# A helical minibinder against a SnoaL-like protein

The starting design is a 67-residue, three-helix minibinder set against a SnoaL-like domain-containing protein from Actinomycetes.

Target sequence: MADVIEDLMRANLLDVFNERDENSRRTAIGRTYAPDVRWTDAEGVTTGRDALESKCVALQQQLGDLQFVAAGPVHQLPNFGHLAWQLTGPDGAPVMSGFDVAMVNDGVISELYTVLTPPDA

Starting binder sequence: VLRWFRYFFRRFRKALPNVSEEEIEREMREAVFEFLEENLGSDDSEDTSFYKFSFFMLKAYNRLAAQ

Modelled complex:
């Protein structure tokens, strides 16, 4: 099962949060997350695939024409993944940065954490 | 807040090369004012405050990108 964690971190970013097509996104959600996935960000915890999708859709509306891109390699430990990302404009200029951390169990993401990266002090 | 403003201003200038710096600054200042109005007196952590600030900046970005 080589690179399962890499595939999941990239699917989360690119096939779910960056995917604006509803059918494609729902298919990717089903193969990427546990049914009871917990997604934590600064607003709190979102539980379950349906709730995650609803918040993802709301986020996509707020992003306008901005797109997520990976900003480095996936870093991993057993059952753990990290992937930095940027939100970029149509020409690739970064507007915001952040990262996702995931716990992986049974071949899917069971816990997801999203952090917006503030500028250094 | 000033550090966060500078952070987004530098990025908006690069991402919106066809928008003047004066227009970028004006839209961002308006968004900062809105952020302060809605979050004055909150006891949010710095990370939560930055998260919220960032979404006000996204609104400014979208207004600028649409023109």

Nothing here was measured: all structures and outcomes are computed predictions.

The binder presents its first and third helices. On helix 1, Trp4 and Tyr7 rest against target Pro119, while Phe8, Arg11 and Phe12 meet the target strand from Val95 to Ser97. On helix 3, Phe50 lies along target Leu116 to Pro119, and Tyr51 meets target Asp41 to Glu43. Further along, binder Phe55, Leu58, Tyr61 and Asn62 cover a surface that includes target Leu59, Gln62, Leu66 and Met96.

## Arg3Ser and Asn62His

For this binder, Arg3Ser with Asn62His is predicted to be binding-neutral. In helix 1, serine gives up arginine's hydrogen bond to the backbone of target Pro119. In helix 3, histidine keeps the bond to the target Gln62 backbone, adds one to the Leu63 backbone and touches Leu66. Loss and gain may cancel, and the starting design stays.

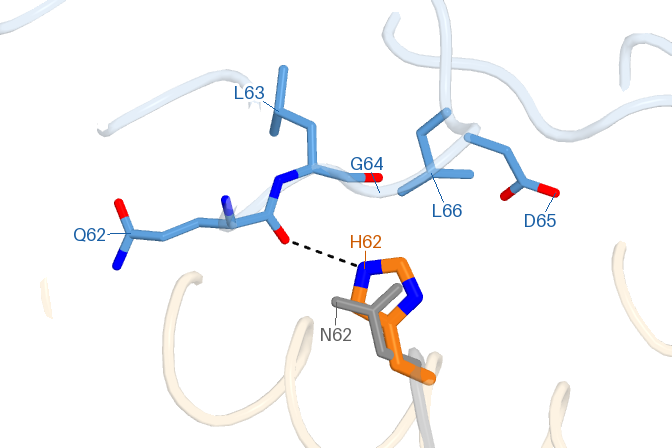
Asn62His beside target Gln62 to Leu66, with the old side chain gray, the new one orange and target residues blue. The close-ups each come from a single predicted structure, whose polar contacts are dashed; a bond that most other predictions lack is treated as absent in the text.

## Leu58Tyr

Judged against the starting design, Leu58Tyr confers diminished predicted binding. This helix 3 leucine touches target Met96, whereas tyrosine reaches target Leu63, Leu66 and Leu87. Contacts shift elsewhere too, suggesting that the larger ring disturbs the seating of the helices.

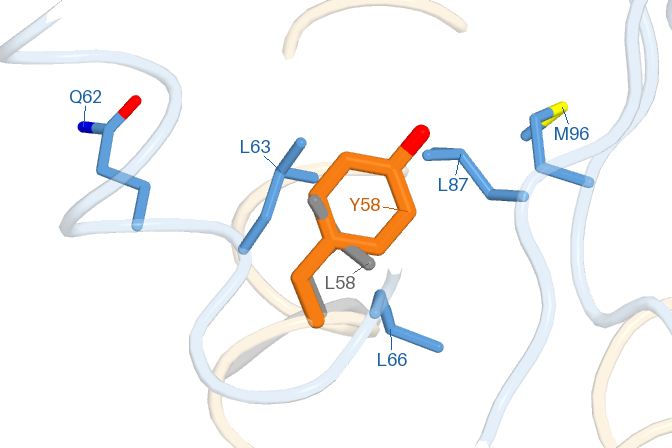
Leu58Tyr among target Leu63, Leu66, Leu87 and Met96.

## Phe12Tyr and Asn62Ser

The complex bearing Phe12Tyr and Asn62Ser is expected to be looser than the starting one. Both positions keep their partners, target Val95 and the Gln62 backbone respectively. However, binder Tyr61 leaves target Val95 and binder Arg11 loses its hydrogen bond to target Ser97, so the cost may be indirect.

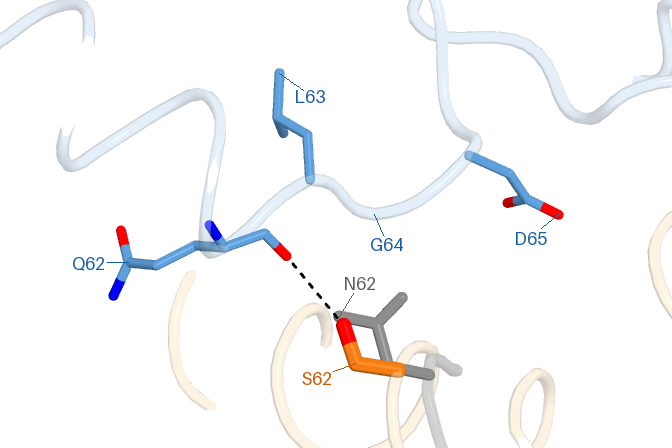
Asn62Ser beside target Gln62 to Asp65.

## Phe50His

The Phe50His mutant is predicted to be an impaired binder. Histidine still meets target Leu116, Pro118 and Pro119 but misses Thr117. A smaller, more polar ring probably covers this largely nonpolar stretch less well.

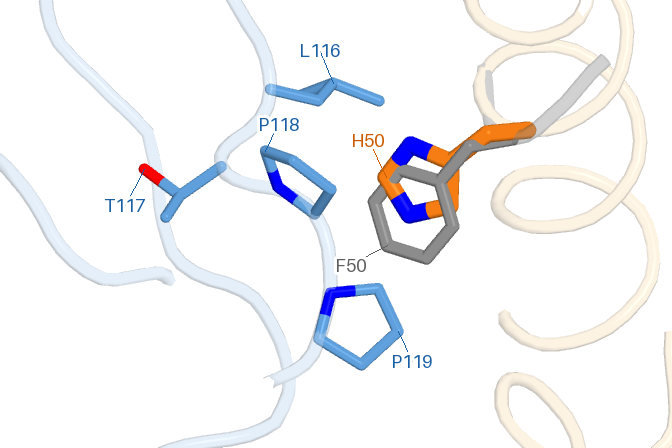
Phe50His against target Leu116 to Pro119.

## Phe8Ser, Phe12Ile, Phe50Asp and Leu58Phe

Together, Phe8Ser, Phe12Ile, Phe50Asp and Leu58Phe are predicted to hinder binding severely. The mutant cannot be placed reliably, so its contacts are unknown. Stripping aromatic rings from target Val95, Met96 and the proline-rich tail, while offering that tail a charge, is a plausible cause.

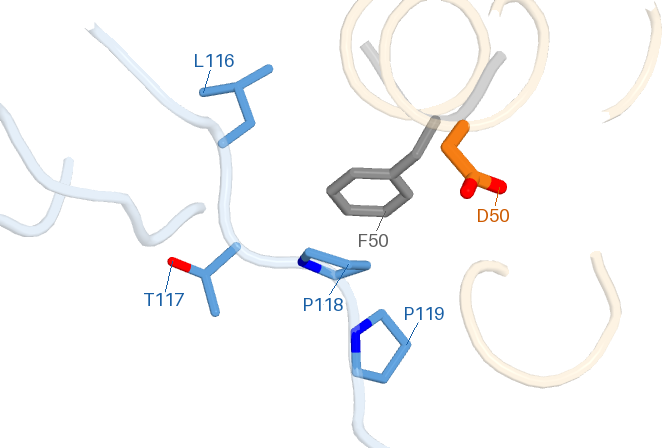
Phe50Asp, laid onto the earlier design's pose, near target Leu116 to Pro119.

## Phe50Trp

Compared with the starting design, Phe50Trp confers improved predicted binding. Tryptophan keeps the contacts along target Leu116 to Pro119 and adds a hydrogen bond to the Leu116 backbone. The indole offers both a broad face and an NH donor, which apparently outweigh the loss of the bond from binder Arg11 to target Ser97. This becomes the best design so far.

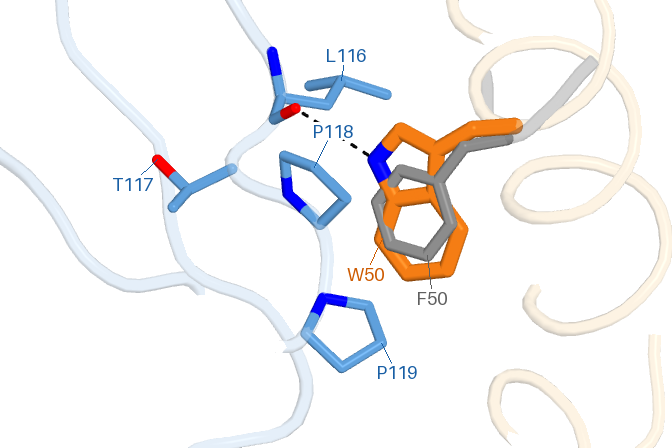
Phe50Trp against target Leu116 to Pro119.

## Arg3Leu, Phe8Ile, Trp50Phe and Phe55Ala

With Arg3Leu, Phe8Ile, Trp50Phe and Phe55Ala, the modelled complex is about as tight as that of the best design so far. The indole hydrogen bond goes, and alanine no longer reaches target Leu59 and Gln62. In possible compensation, binder Leu3 rests on target Pro119 and binder Arg11 regains target Ser97, while binder Ile8 still meets target Met96. None of these replacements is kept.

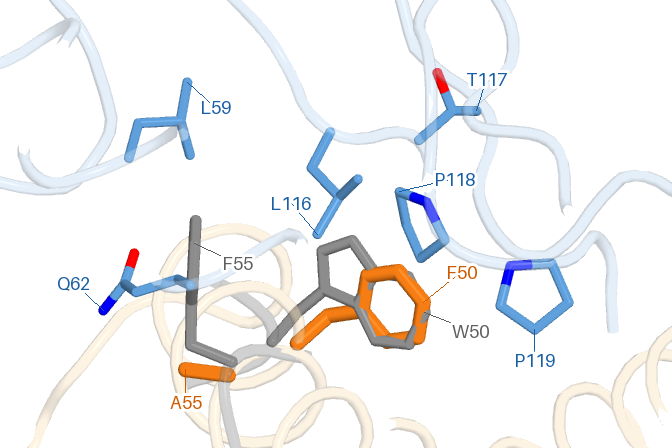
Trp50Phe and Phe55Ala with target Leu59, Gln62 and Leu116 to Pro119.

## Phe8Tyr and Tyr61Gln

For Phe8Tyr with Tyr61Gln, the computed verdict is a greatly impaired binder. The original rings cover target Met96, Leu66 and Val95, which the new side chains only graze. Added polarity probably suits this hydrophobic patch poorly, though the two effects cannot be separated.

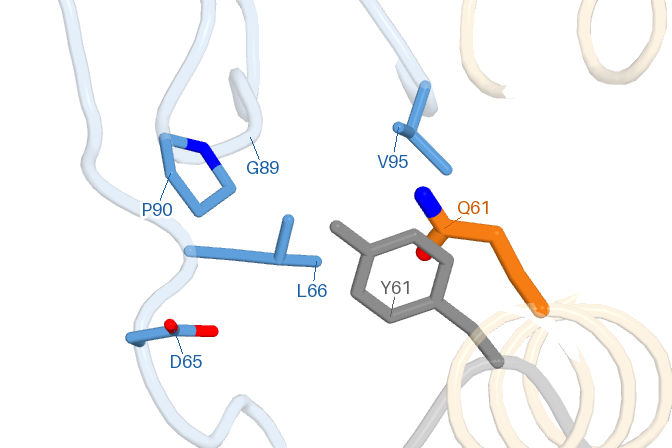
Tyr61Gln near target Asp65, Leu66 and Val95.

## Thr48Val

Thr48Val is predicted to leave binding about the same. On helix 3, a hydrogen bond to the backbone of target Ala42 gives way to nonpolar contact with that residue. The similarly shaped side chains seem to make an even trade, and threonine stays.

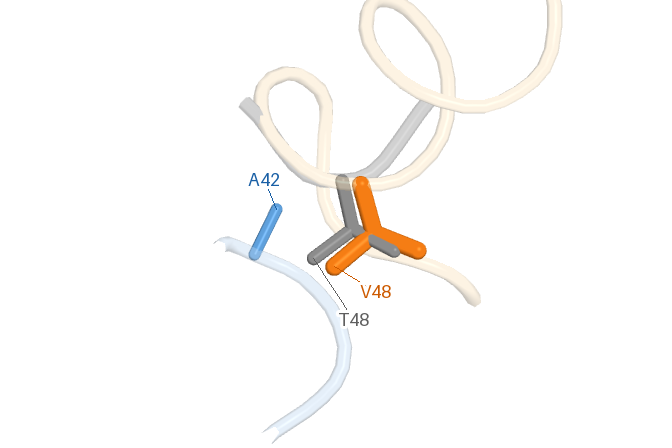
Thr48Val beside target Ala42.

## Arg3Ser, Val32Phe, Trp50Tyr and Phe55Leu

Against the best design so far, Arg3Ser, Val32Phe, Trp50Tyr and Phe55Leu diminish predicted binding. Tyrosine lacks the bond to target Leu116, serine loses target Ala121, and leucine leaves target Leu59 and only brushes Gln62. Binder position 32, on helix 2, makes no lasting contact either way. Several small losses may add up.

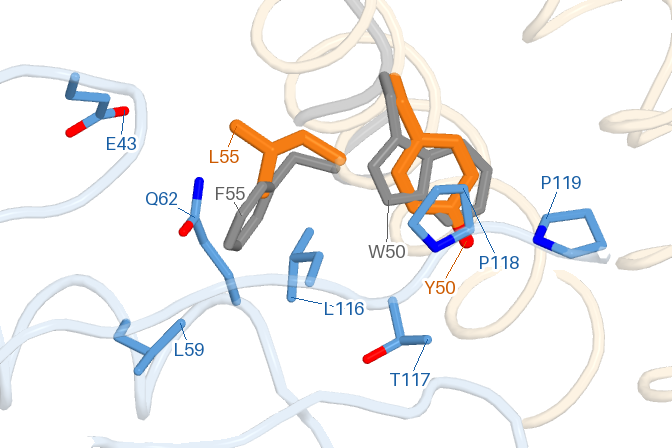
Trp50Tyr and Phe55Leu with target Glu43, Leu59, Gln62 and Leu116 to Pro119.

## Trp50Gln

The complex bearing Trp50Gln is expected to be far looser. Glutamine retains target Pro118 and Pro119 but loses Leu116 and Thr117, including the backbone hydrogen bond. A flexible polar side chain appears unable to stand in for a ring, even though it carries a donor.

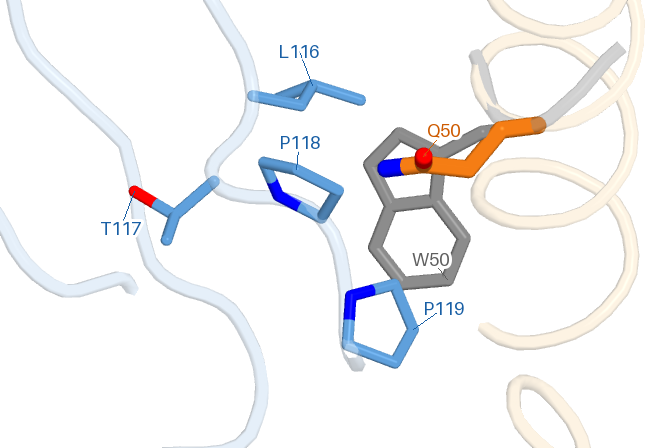
Trp50Gln against target Leu116 to Pro119.

## Arg11Lys, Phe12Tyr, Tyr51Gln and Asn62Asp

The mutant combining Arg11Lys, Phe12Tyr, Tyr51Gln and Asn62Asp is predicted to be a much poorer binder. The original residues engage target Val95, Asp41 to Glu43, Leu116 and Gln62. No dependable arrangement emerges for the mutant, so contacts cannot identify the cause.

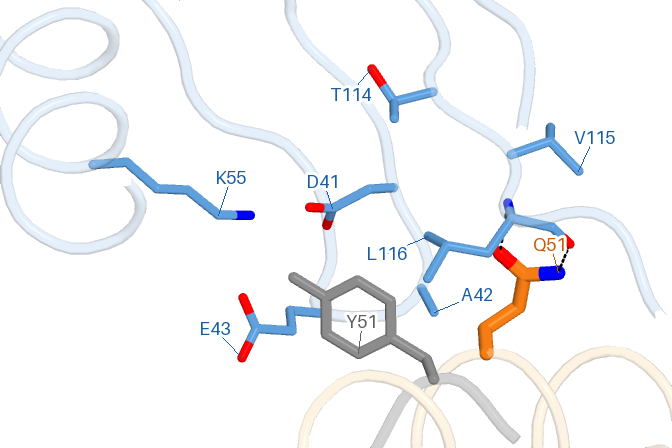
Tyr51Gln near target Asp41 to Glu43 and Leu116.

## Tyr51Leu

For this binder, Tyr51Leu is predicted to hinder binding. In the best design so far, tyrosine hydrogen-bonds to target Asp41 and also touches Ala42, Glu43 and Leu116. Leucine keeps only target Ala42 and Glu43, suggesting that a flat ring with a polar edge spans this site better.

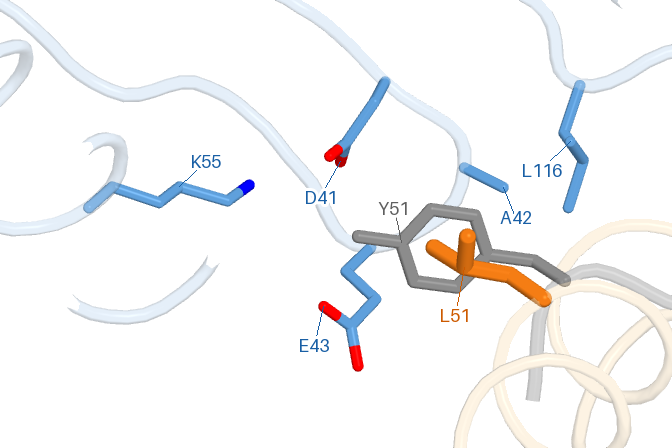
Tyr51Leu near target Asp41 to Glu43 and Leu116.

## Phe8Met, Lys14Leu, Leu58His and Tyr61Glu

Relative to the best design so far, Phe8Met, Lys14Leu, Leu58His and Tyr61Glu sharply diminish predicted binding. The mutant's placement is uncertain. Polar or charged groups at binder positions 58 and 61 may be ill suited to their former partners, target Met96, Leu66 and Val95.

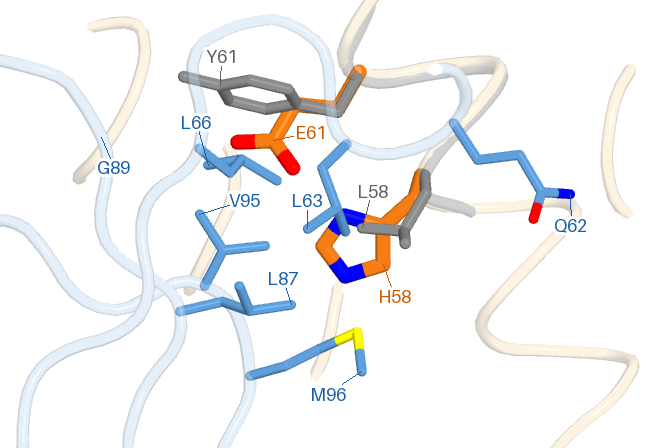
Leu58His and Tyr61Glu, laid onto the earlier design's pose, near target Leu63, Leu66, Val95 and Met96.

## Trp50Tyr

The complex bearing Trp50Tyr is expected to be about as tight as before. Tyrosine covers target Leu116 to Pro119 without the backbone hydrogen bond, and binder Arg11 regains its bond to target Ser97, perhaps in compensation. Tryptophan stays. The earlier setback involving Trp50Tyr therefore probably depends on its accompanying replacements.

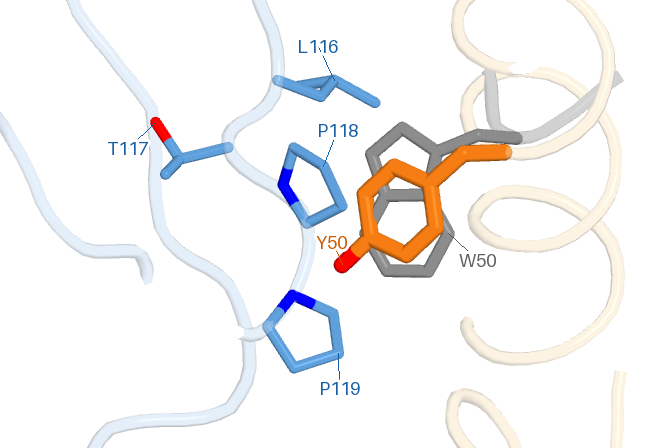
Trp50Tyr against target Leu116 to Pro119.

## Val19Ile, Glu25Ala, Asp47Ala and Tyr51His

For Val19Ile, Glu25Ala, Asp47Ala and Tyr51His, the computed verdict is an improved binder. Histidine keeps tyrosine's neighbors but loses the hydrogen bond to target Asp41. Binder positions 19 (loop) and 25 (helix 2) make no stable contact, and position 47 only skims target Ala42 before and after. The contacts do not explain the gain, although removing negative charge may suit this acidic target. All four replacements are carried forward.

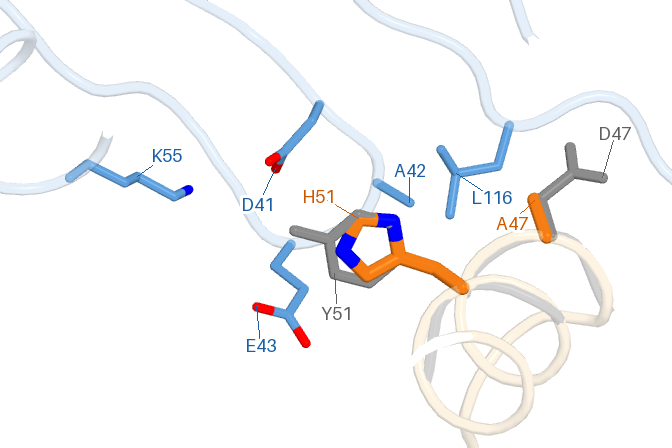
Tyr51His and Asp47Ala near target Asp41 to Glu43 and Leu116.

## Phe8Val and Leu58Ile

Phe8Val with Leu58Ile is predicted to help binding. Valine largely withdraws from target Met96, but isoleucine holds that residue and adds target Leu63 and Leu66. Binder Trp50 now reaches target Met96 too, and binder Arg11 bonds to target Ser97 in place of binder Tyr7. The pair may let the helices settle more snugly, and both replacements are kept.

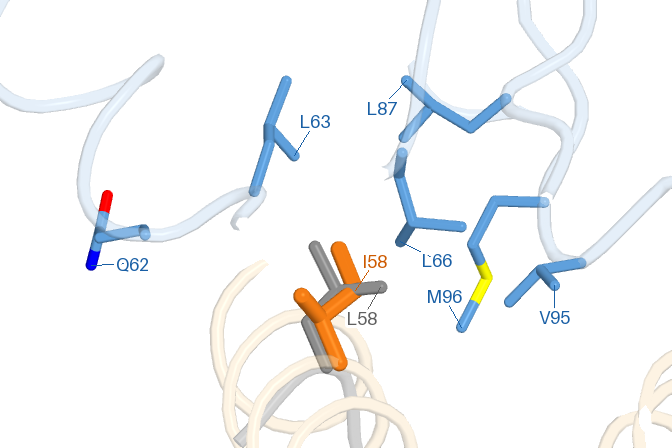
Leu58Ile among target Leu63, Leu66 and Met96.

## Trp4Gln, Thr48Val, Trp50Phe and Asn62Arg

The complex bearing Trp4Gln, Thr48Val, Trp50Phe and Asn62Arg is expected to be far looser than with the best design so far. Hydrogen bonds to the target backbone at Ala42 and Leu116 disappear, phenylalanine misses target Met96, and glutamine offers target Pro119 no ring. Arginine's added bond to the target Gln61 backbone apparently cannot compensate.

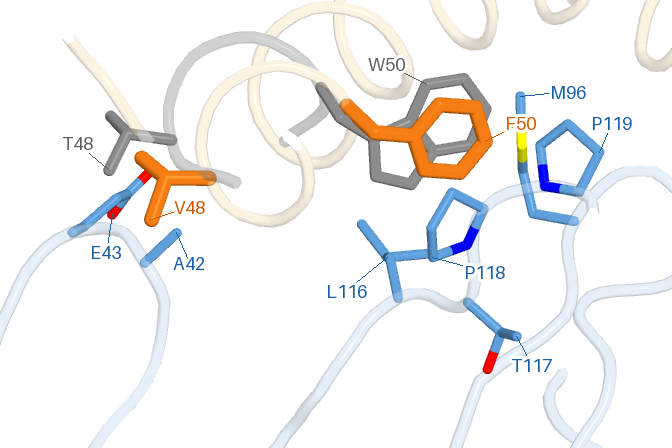
Trp50Phe and Thr48Val with target Ala42, Met96 and Leu116 to Pro119.

## Phe12Leu, Ala47Ser, Phe55Tyr and Ile58Tyr

The mutant with Phe12Leu, Ala47Ser, Phe55Tyr and Ile58Tyr is predicted to be a greatly impaired binder. Binder Tyr58 extends to target Leu87, while binder residues 51 and 55 lose target Leu116 and binder Tyr61 trades target Val95 for Asp65. As with Leu58Tyr, a bulky ring may displace helix 3, though the other replacements could contribute.

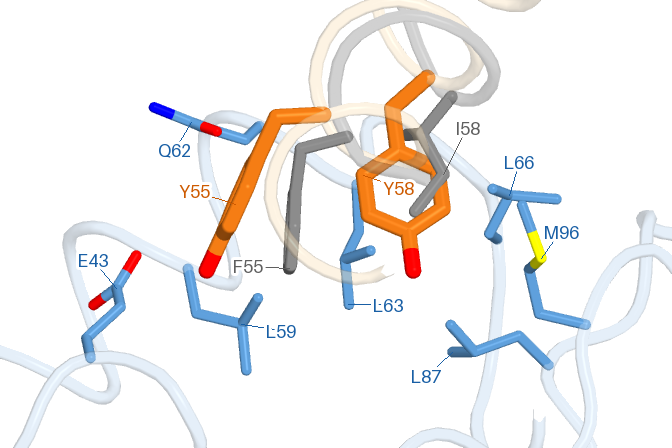
Ile58Tyr and Phe55Tyr among target Leu59, Leu63, Leu66, Leu87 and Met96.

## The resulting design

The best design overall carries Phe8Val, Val19Ile, Glu25Ala, Asp47Ala, Phe50Trp, Tyr51His and Leu58Ile. Its predicted binding is far better than that of the starting design, and its interface is modelled with confidence.

Final binder sequence: VLRWFRYVFRRFRKALPNISEEEIAREMREAVFEFLEENLGSDDSEATSWHKFSFFMIKAYNRLAAQ

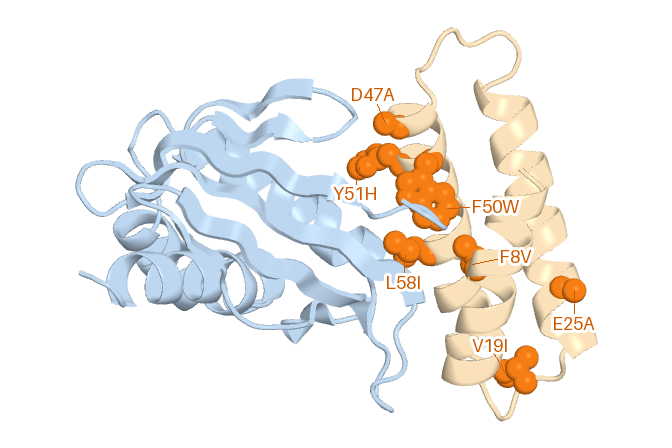
The final complex, with the target pale blue, the binder pale orange and side chains that differ from the start as orange spheres.

## What this target wants from a binder

The predictions favor an interface carried mainly by helix 3. Binder position 50 wants a large aromatic ring along target Leu116 to Pro119: tryptophan adds a backbone hydrogen bond, and tyrosine does about as well. Binder position 51 suits a polar ring beside target Asp41 to Glu43, and position 58 a branched aliphatic side chain among target Leu63, Leu66 and Met96. Binder Trp4, Tyr7, Arg11, Phe12, Phe55 and Tyr61 surround these, with Thr48 and Asn62 bonding to the target backbone, although none is shown to be individually essential.

The predictions disfavor histidine or glutamine at binder position 50, leucine at 51 and tyrosine at 58. Less directly, the combined mutants argue for keeping position 8 nonpolar and position 61 aromatic, and against placing polar or charged side chains on the target's hydrophobic patch around Leu66, Val95 and Met96.